User: The target is nicotinamide-nucleotide adenylyltransferase: MMRAFYIGRFQPYHFGHHAVITRIAEEVDELVIGIGSAQKSHEATDPFTAGERVLMLYNALENLPVRHYVLPIEDVRYNSIWVHHVASRTPRFDVVYSNNPLVIQLFREAGFCVKESPLYVRERYSGTEIRRRMIAGEKWEHLVPKPVAETIKDIDGITRLRNVSASDSNFSL

The starting binder is a nanobody: QVQLVESGGALVQPGGSLRLSCAASGFGRRIPLMRWYRQAPGKEREWVAGMETISMTKSYEDSVKGRFTISRDDARNTVYLQMNSLKPEDTAVYYCNVLSFREYWGQGTQVTVSS

Folding the sequences together gives this model.
Amino acid sequence: MMRAFYIGRFQPYHFGHHAVITRIAEEVDELVIGIGSAQKSHEATDPFTAGERVLMLYNALENLPVRHYVLPIEDVRYNSIWVHHVASRTPRFDVVYSNNPLVIQLFREAGFCVKESPLYVRERYSGTEIRRRMIAGEKWEHLVPKPVAETIKDIDGITRLRNVSASDSNFSL
Amino acid sequence: QVQLVESGGALVQPGGSLRLSCAASGFGRRIPLMRWYRQAPGKEREWVAGMETISMTKSYEDSVKGRFTISRDDARNTVYLQMNSLKPEDTAVYYCNVLSFREYWGQGTQVTVSS
Repeated sequence: MMRAFYIGRFQPYHFGHHAVITRIAEEVDELVIGIGSAQKSHEATDPFTAGERVLMLYNALENLPVRHYVLPIEDVRYNSIWVHHVASRTPRFDVVYSNNPLVIQLFREAGFCVKESPLYVRERYSGTEIRRRMIAGEKWEHLVPKPVAETIKDIDGITRLRNVSASDSNFSL
Repeated sequence: QVQLVESGGALVQPGGSLRLSCAASGFGRRIPLMRWYRQAPGKEREWVAGMETISMTKSYEDSVKGRFTISRDDARNTVYLQMNSLKPEDTAVYYCNVLSFREYWGQGTQVTVSS
């Protein structure tokens, strides 16, 4: 039994993430997917809640041929406790997949097997570019799995993103 | 090595049909996403159709919906674009695109719809 860990913000989940997850699923028996910065939402760079992101991944991965877990993971103040924090929120896992240098460093220092495979070439598929297109009224739906696009439309997510991205109208509660 | 080889581009009359093929080699067992793009002279490259492997979901750009059909032969790692009711505005170089660990592009195949 080999269980992998993979973490991303998924703001939103897109085909870049999907391609990576699909390839990891060919190498392992189970996959733990962490939704990073789970506490963030309704911001220009993080428009969607953790629950909305869970729904996006749940529906997009319905037919993934391995058992998988989608688990929100909030940020912590100190990087030095972050691996322990992740471990407290997840089933045990045997290998970490990441292209984030900090994630790689922290897990390796904690004694985990980390695969840095070439999973990080995503110039056209980035959350930043997709959000830019949403704000600008440019085509974006072909950059994400269909269930992700449906979820964003169901929550009126484009309107939310545009409203929270307006620099002169950002107010605290 | 990784290769994408398109074929099937030709000169056709308006209302005609063509079938484009893209043979993918050097990719593991499963290709997550296979797509067709096109680029008309003087225009930016645009997405035309795509097929996602896990859900088997097909998607199309609005101007080709109902006229073009994407399909796949998993045994041969080949994706097809059946283009029916071709119009002069469909004239373009058609590119195969694969998203796996990286984004890969083919060399393109010319489709010309003469009036």

Where do they meet?

Expert: Every structure and binding outcome here comes from computation, not experiment. Numbering is sequential along each chain, without an antibody scheme.

The binder's CDR loops cover a helical patch containing target Phe15, His18, Ala19 and Thr22, and reach target loop residues including Asn63, Arg124 and Tyr125. The framework meets target Lys139 and His142.

User: Would the variant with p.Pro32Met and p.Glu103Trp hurt the binder's grip?

Expert: Yes, predicted binding weakens greatly. In the starting binder, CDR1 Pro32 rests against target Ala19 and Thr22, while CDR3 Glu103 forms a salt bridge with target Arg124. The variant cannot be placed reliably. Added bulk or lost charge could be responsible, and neither replacement is kept.

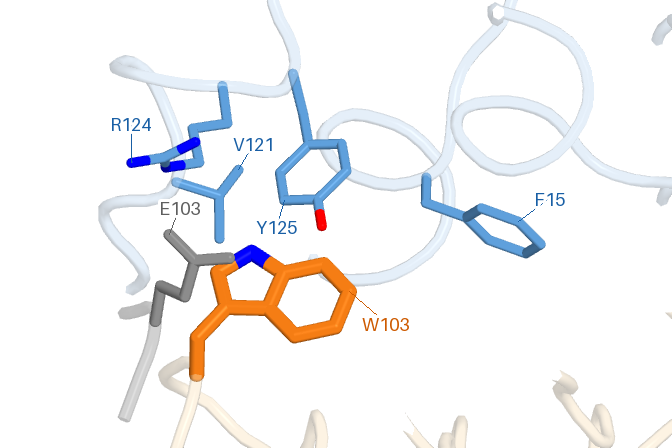
Binder p.Glu103Trp near target Arg124 and Tyr125, with the old side chain gray, the new one orange and target residues blue. Here and below, any dashes link polar atoms that lie close in one sampled model; some don't hold up in repeat predictions, and the text doesn't count them.

User: Identify the impact of p.Ser55Tyr with p.Phe101Glu on binding strength.

Expert: Predicted strength falls sharply, so both are dropped. Binder Ser55 in CDR2 originally grazes target Asn63, and Phe101 in CDR3 lies against target Arg23 and Pro118. No dependable binding arrangement emerges afterward. Tyrosine may crowd the site, or glutamate may be a poor substitute for aromatic packing.

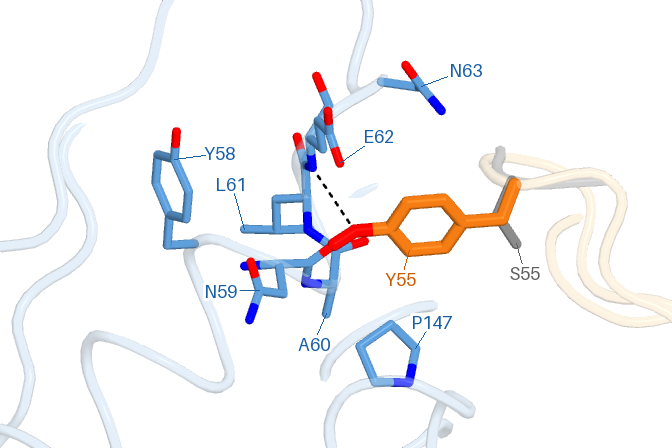
Binder p.Ser55Tyr near target Ala60, Asn63 and Pro147.

User: Does p.Arg30Ser with p.Leu33Pro tend to improve or spoil binding?

Expert: It spoils predicted binding badly, and the starting design stays. In CDR1, Arg30 makes a backbone hydrogen bond to target Glu26, and Leu33 leans on target Phe15. The variant's placement is uncertain. Proline might distort the loop and sacrifice that packing, but its effect is not isolated.

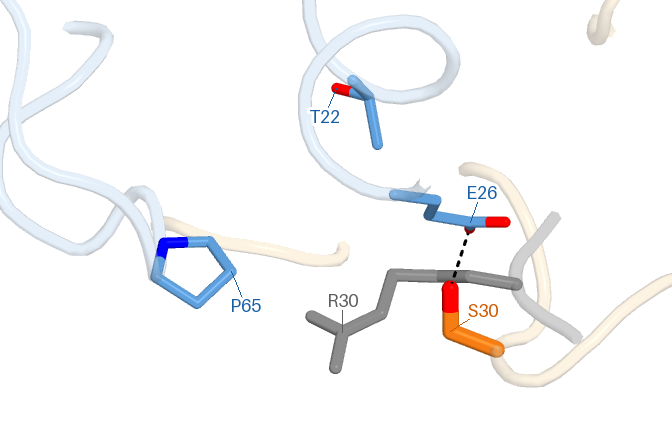
Binder p.Arg30Ser near target Thr22, Glu26 and Pro65.

User: Does p.Glu103Val alone weaken or strengthen the association?

Expert: It greatly weakens the modelled association and is discarded. Valine cannot reproduce the salt bridge from binder Glu103 to target Arg124, and no convincing complex forms. Because this replacement comes alone, it suggests that the charge pair helps anchor CDR3.

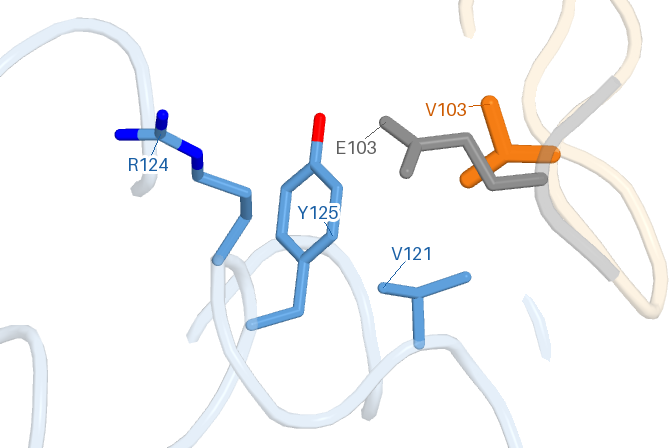
Binder p.Glu103Val near target Val121, Arg124 and Tyr125.

User: Where does p.Arg102Leu land relative to the running best?

Expert: On par in predicted binding, so arginine stays. Binder Arg102 in CDR3 only brushes target Val121, and leucine just skims target Pro118 and Tyr120, so neither seems to contribute much. Elsewhere, binder Arg35 comes close to the similarly charged target Arg124.

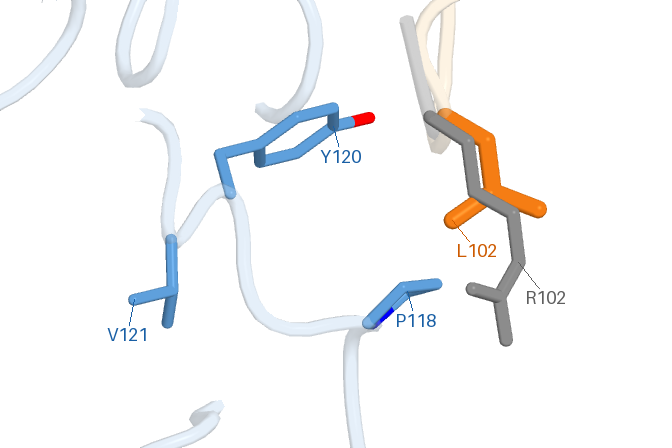
Binder p.Arg102Leu near target Pro118, Tyr120 and Val121.

User: Would p.Pro32Val hurt the binder's grip?

Expert: No, the predicted grip improves greatly, making this the running best. Valine retains proline's contacts with target Ala19 and Thr22 and adds target His18. A compact, branched hydrophobic group seems to fit this helix well.

Binder Glu52 also trades its contacts with target His18 for packing against target Pro145 and a hydrogen bond to the backbone of target Lys146. The gain comes despite binder Arg35 approaching target Arg124.

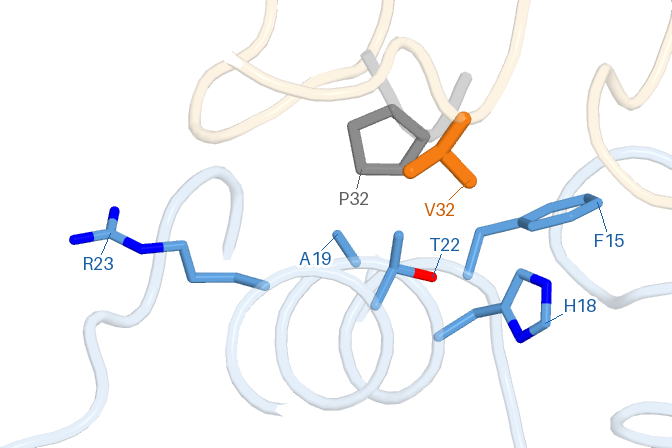
Binder p.Pro32Val near target His18, Ala19 and Thr22.

User: What is the impact of p.Ile54Val on binding strength?

Expert: Computed strength decreases steeply, so isoleucine stays. Binder Ile54 in CDR2 touches target Thr22 and Asn63, whereas valine, one carbon smaller, reaches only the latter. That extra reach appears important, and a new salt bridge from binder Arg30 to target Glu26 does not compensate.

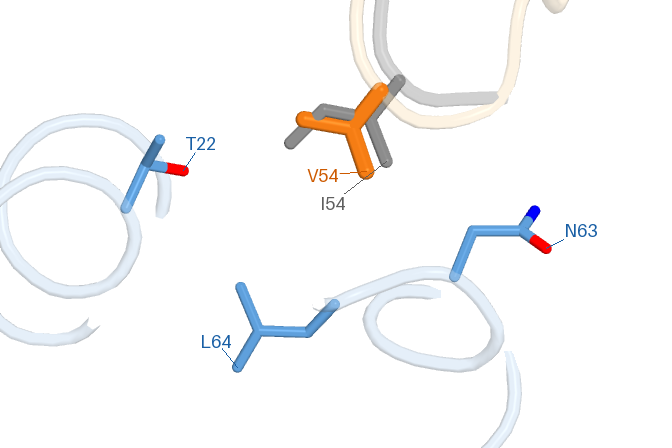
Binder p.Ile54Val near target Thr22, Asn63 and Leu64.

User: Tell me whether p.Glu52Asp tends to improve or spoil binding.

Expert: It improves predicted binding and joins Val32 in the running best. The shorter CDR2 acid still lies against target Phe15, but leaves target Pro145 and Lys146 and hydrogen-bonds to target His18.

Binder Ile54 gains packing with target His18 and Leu61, and swaps its packing against target Asn63 for a hydrogen bond between their backbones. Aspartate may let the loop settle more snugly, outweighing the lost contact of binder Val32 with target Ala19 and the lost hydrogen bond of binder Glu103 to target Tyr125.

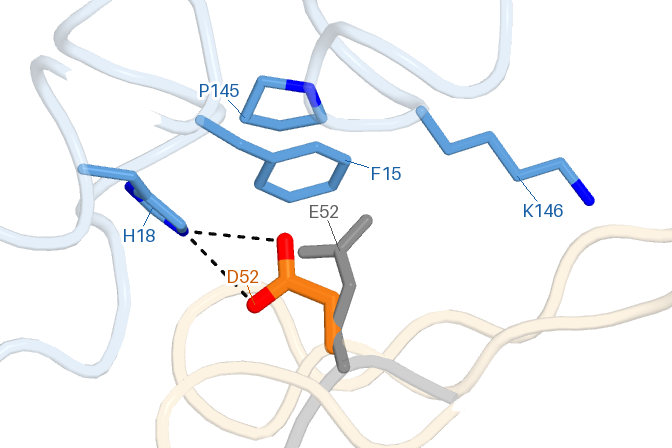
Binder p.Glu52Asp near target Phe15, His18, Pro145 and Lys146.

User: Does p.Asp52Asn weaken or strengthen the association?

Expert: It severely weakens the predicted association, and aspartate remains. Binder Asp52 engages target Phe15 and His18, but with asparagine there is no trustworthy pose to inspect. Since the two are similar in size, the charge or hydrogen-bonding pattern of the carboxylate probably matters.

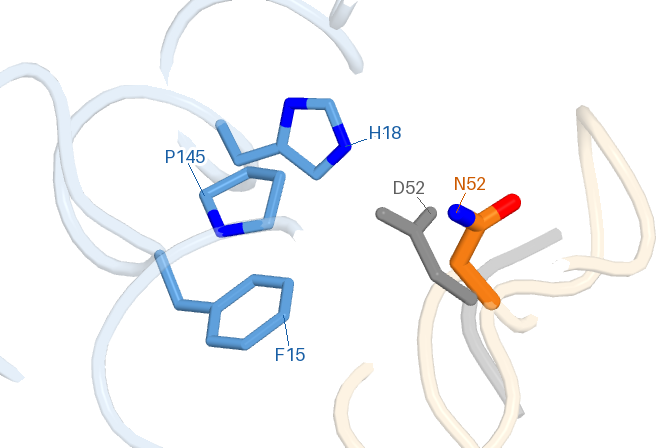
Binder p.Asp52Asn, overlaid on the earlier design's pose, near target Phe15, His18 and Pro145.

User: Where does p.Arg30Lys land against the running best?

Expert: About level in the predictions, so it is not adopted. Both residues touch target Thr22 and make a backbone hydrogen bond to target Glu26, which may explain why either long, positive side chain serves. Binder Ile54 loses its backbone bond with target Asn63 at no evident cost.

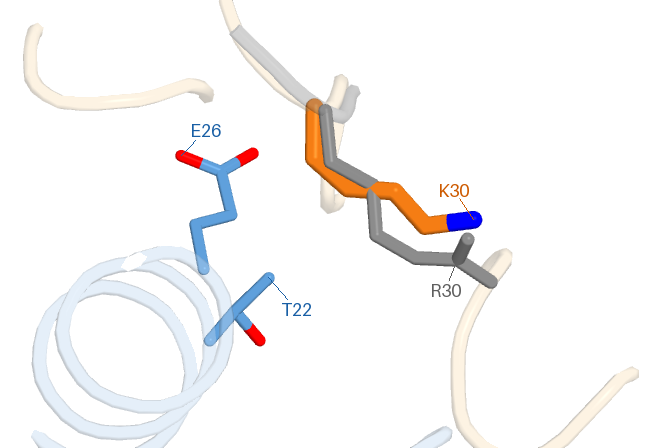
Binder p.Arg30Lys near target Thr22 and Glu26.

User: Would p.Arg102Lys hurt the grip on the target?

Expert: No, binding is expected to hold steady, and the running best is unchanged. Binder Arg102 now rests on target Tyr120, while lysine finds no lasting partner. That contact therefore looks dispensable.

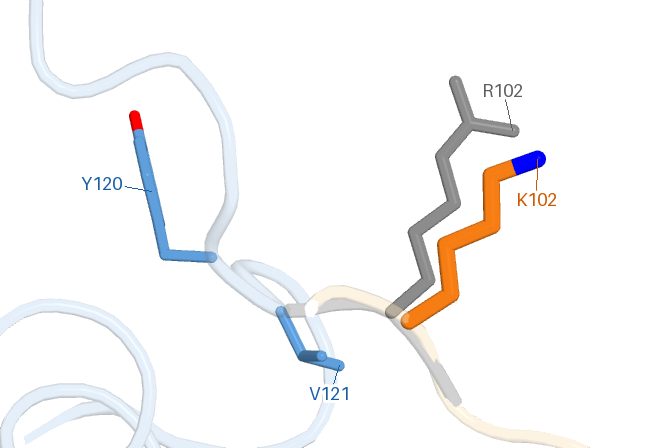
Binder p.Arg102Lys near target Tyr120 and Val121.

User: Identify the impact of p.Ser55Leu on binding strength.

Expert: Predicted strength decreases, so leucine is set aside. It touches target Ala60 and Pro147, just as serine does. However, neighboring binder Ile54 loses its packing with target Leu61 and Leu64 and its backbone bond with target Asn63. The larger side chain may push CDR2 out of place, and binder Val32 regaining target Ala19 is not enough to offset this.

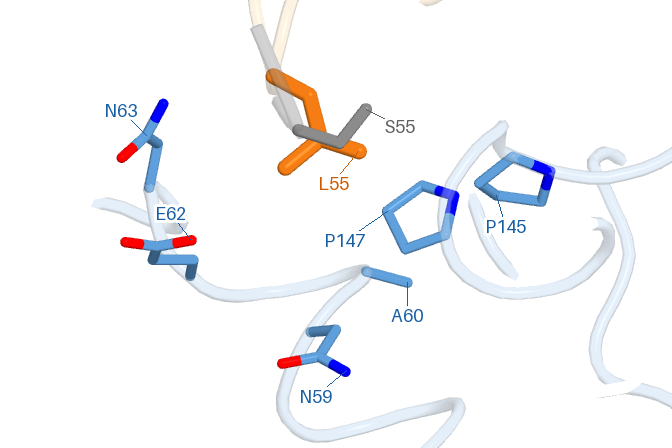
Binder p.Ser55Leu near target Ala60, Asn63 and Pro147.

User: Does p.Arg35Ser with p.Ser55Ala tend to improve or spoil binding?

Expert: The pair improves computed binding, and both enter the running best. Binder Arg35 in CDR1 hydrogen-bonds to target Tyr125 but sits near the positive target Arg124, whereas serine makes no persistent contact. Binder Ala55 keeps target Pro147, gives up target Ala60 and forms a backbone hydrogen bond to target Asn63.

Binder Val32 and Leu99 gain packing with target Ala19 and Tyr125, respectively, while binder Ile54 and Thr57 lose some contacts. Relief of repulsion, a better CDR2 fit or both could explain the gain, so neither replacement can be credited alone.

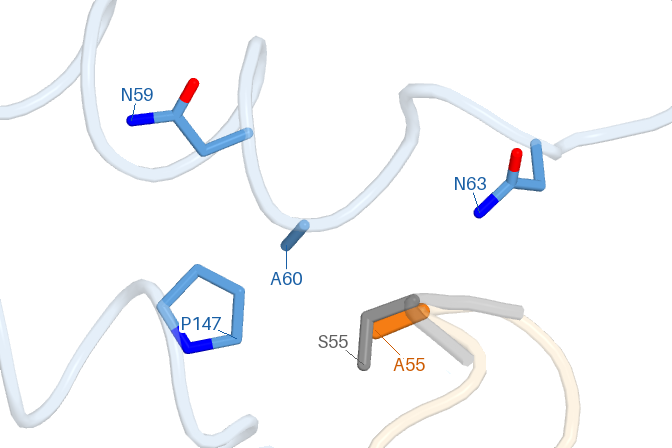
Binder p.Ser55Ala near target Ala60, Asn63 and Pro147.

User: Does p.Ile54Pro with p.Lys58Gly weaken or strengthen the association?

Expert: It weakens it substantially in the model, and neither is kept. Binder Ile54 nestles against target His18 and Leu64 and makes a backbone hydrogen bond to target Asn63, which proline merely grazes. Also in CDR2, Gly58 lacks lysine's backbone bond to target Lys146. Binder Asp52, Ala55 and Met56 lose contacts too, suggesting that the whole loop is disturbed.

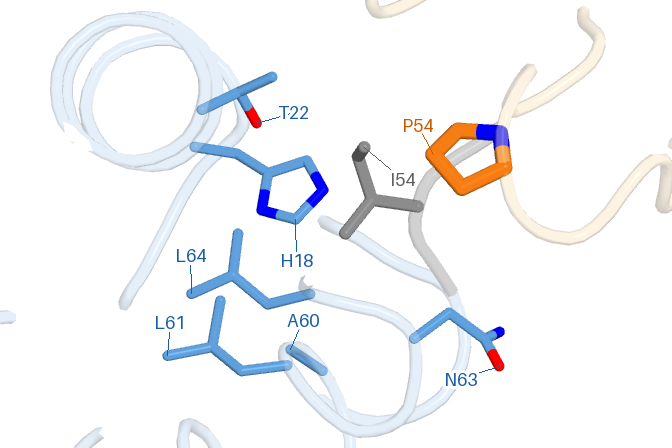
Binder p.Ile54Pro near target His18, Asn63 and Leu64.

User: Where does p.Ala55Glu with p.Glu103Phe land relative to the running best?

Expert: Far below it in predicted binding, so both are dropped. Where binder Ala55 meets target Asn63 and Pro147, glutamate contacts target Ala60, Glu62 and Asn63. It adds hydrogen bonds but brings negative charge beside target Glu62, and binder Ile54 and Met56 lose contacts with target Asn63.

Binder Phe103 lies against target Val121 instead of forming the salt bridge to target Arg124. That loss might suffice, judging from p.Glu103Val, though repulsion may contribute.

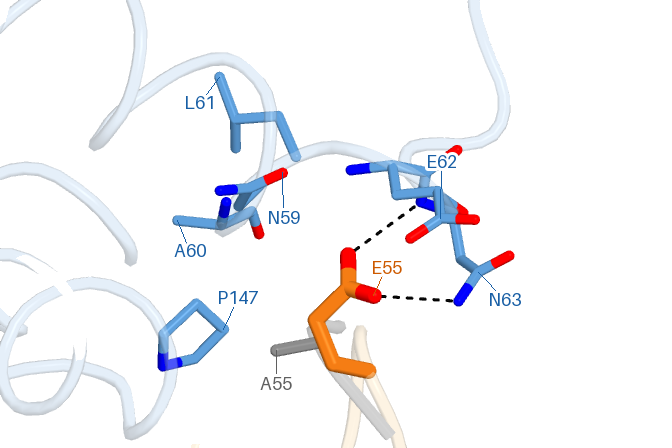
Binder p.Ala55Glu near target Ala60, Glu62 and Asn63.

User: Which design comes out best overall?

Expert: The one carrying p.Pro32Val, p.Arg35Ser, p.Glu52Asp and p.Ser55Ala. It is predicted to bind far better than the start, and its interface is modelled with confidence.

Its sequence is: QVQLVESGGALVQPGGSLRLSCAASGFGRRIVLMSWYRQAPGKEREWVAGMDTIAMTKSYEDSVKGRFTISRDDARNTVYLQMNSLKPEDTAVYYCNVLSFREYWGQGTQVTVSS

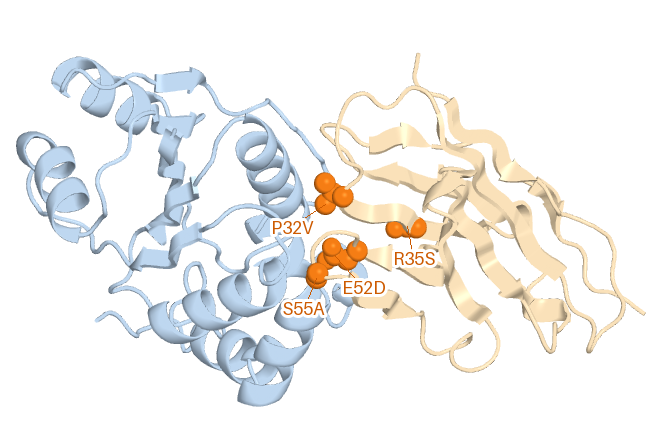
The final complex, with the target pale blue, the binder pale orange and side chains that differ from the start as orange spheres.

User: What does this target want from a binder?

Expert: The predictions favor a compact hydrophobic valine at binder position 32 against target His18, Ala19 and Thr22, and a short acid at 52 for target His18. They also favor isoleucine's reach at 54 and glutamate at 103 opposite target Arg124. Binder Leu33 and Leu99 cover target Phe15, though neither is varied alone.

Small residues at binder positions 35 and 55 are favored as a pair. Position 30 tolerates lysine, and 102 accepts lysine or leucine. The predictions argue against bulk at 55, shortening 54 and neutralizing 52 or 103, and more tentatively against placing like charges beside target Glu62 or Arg124.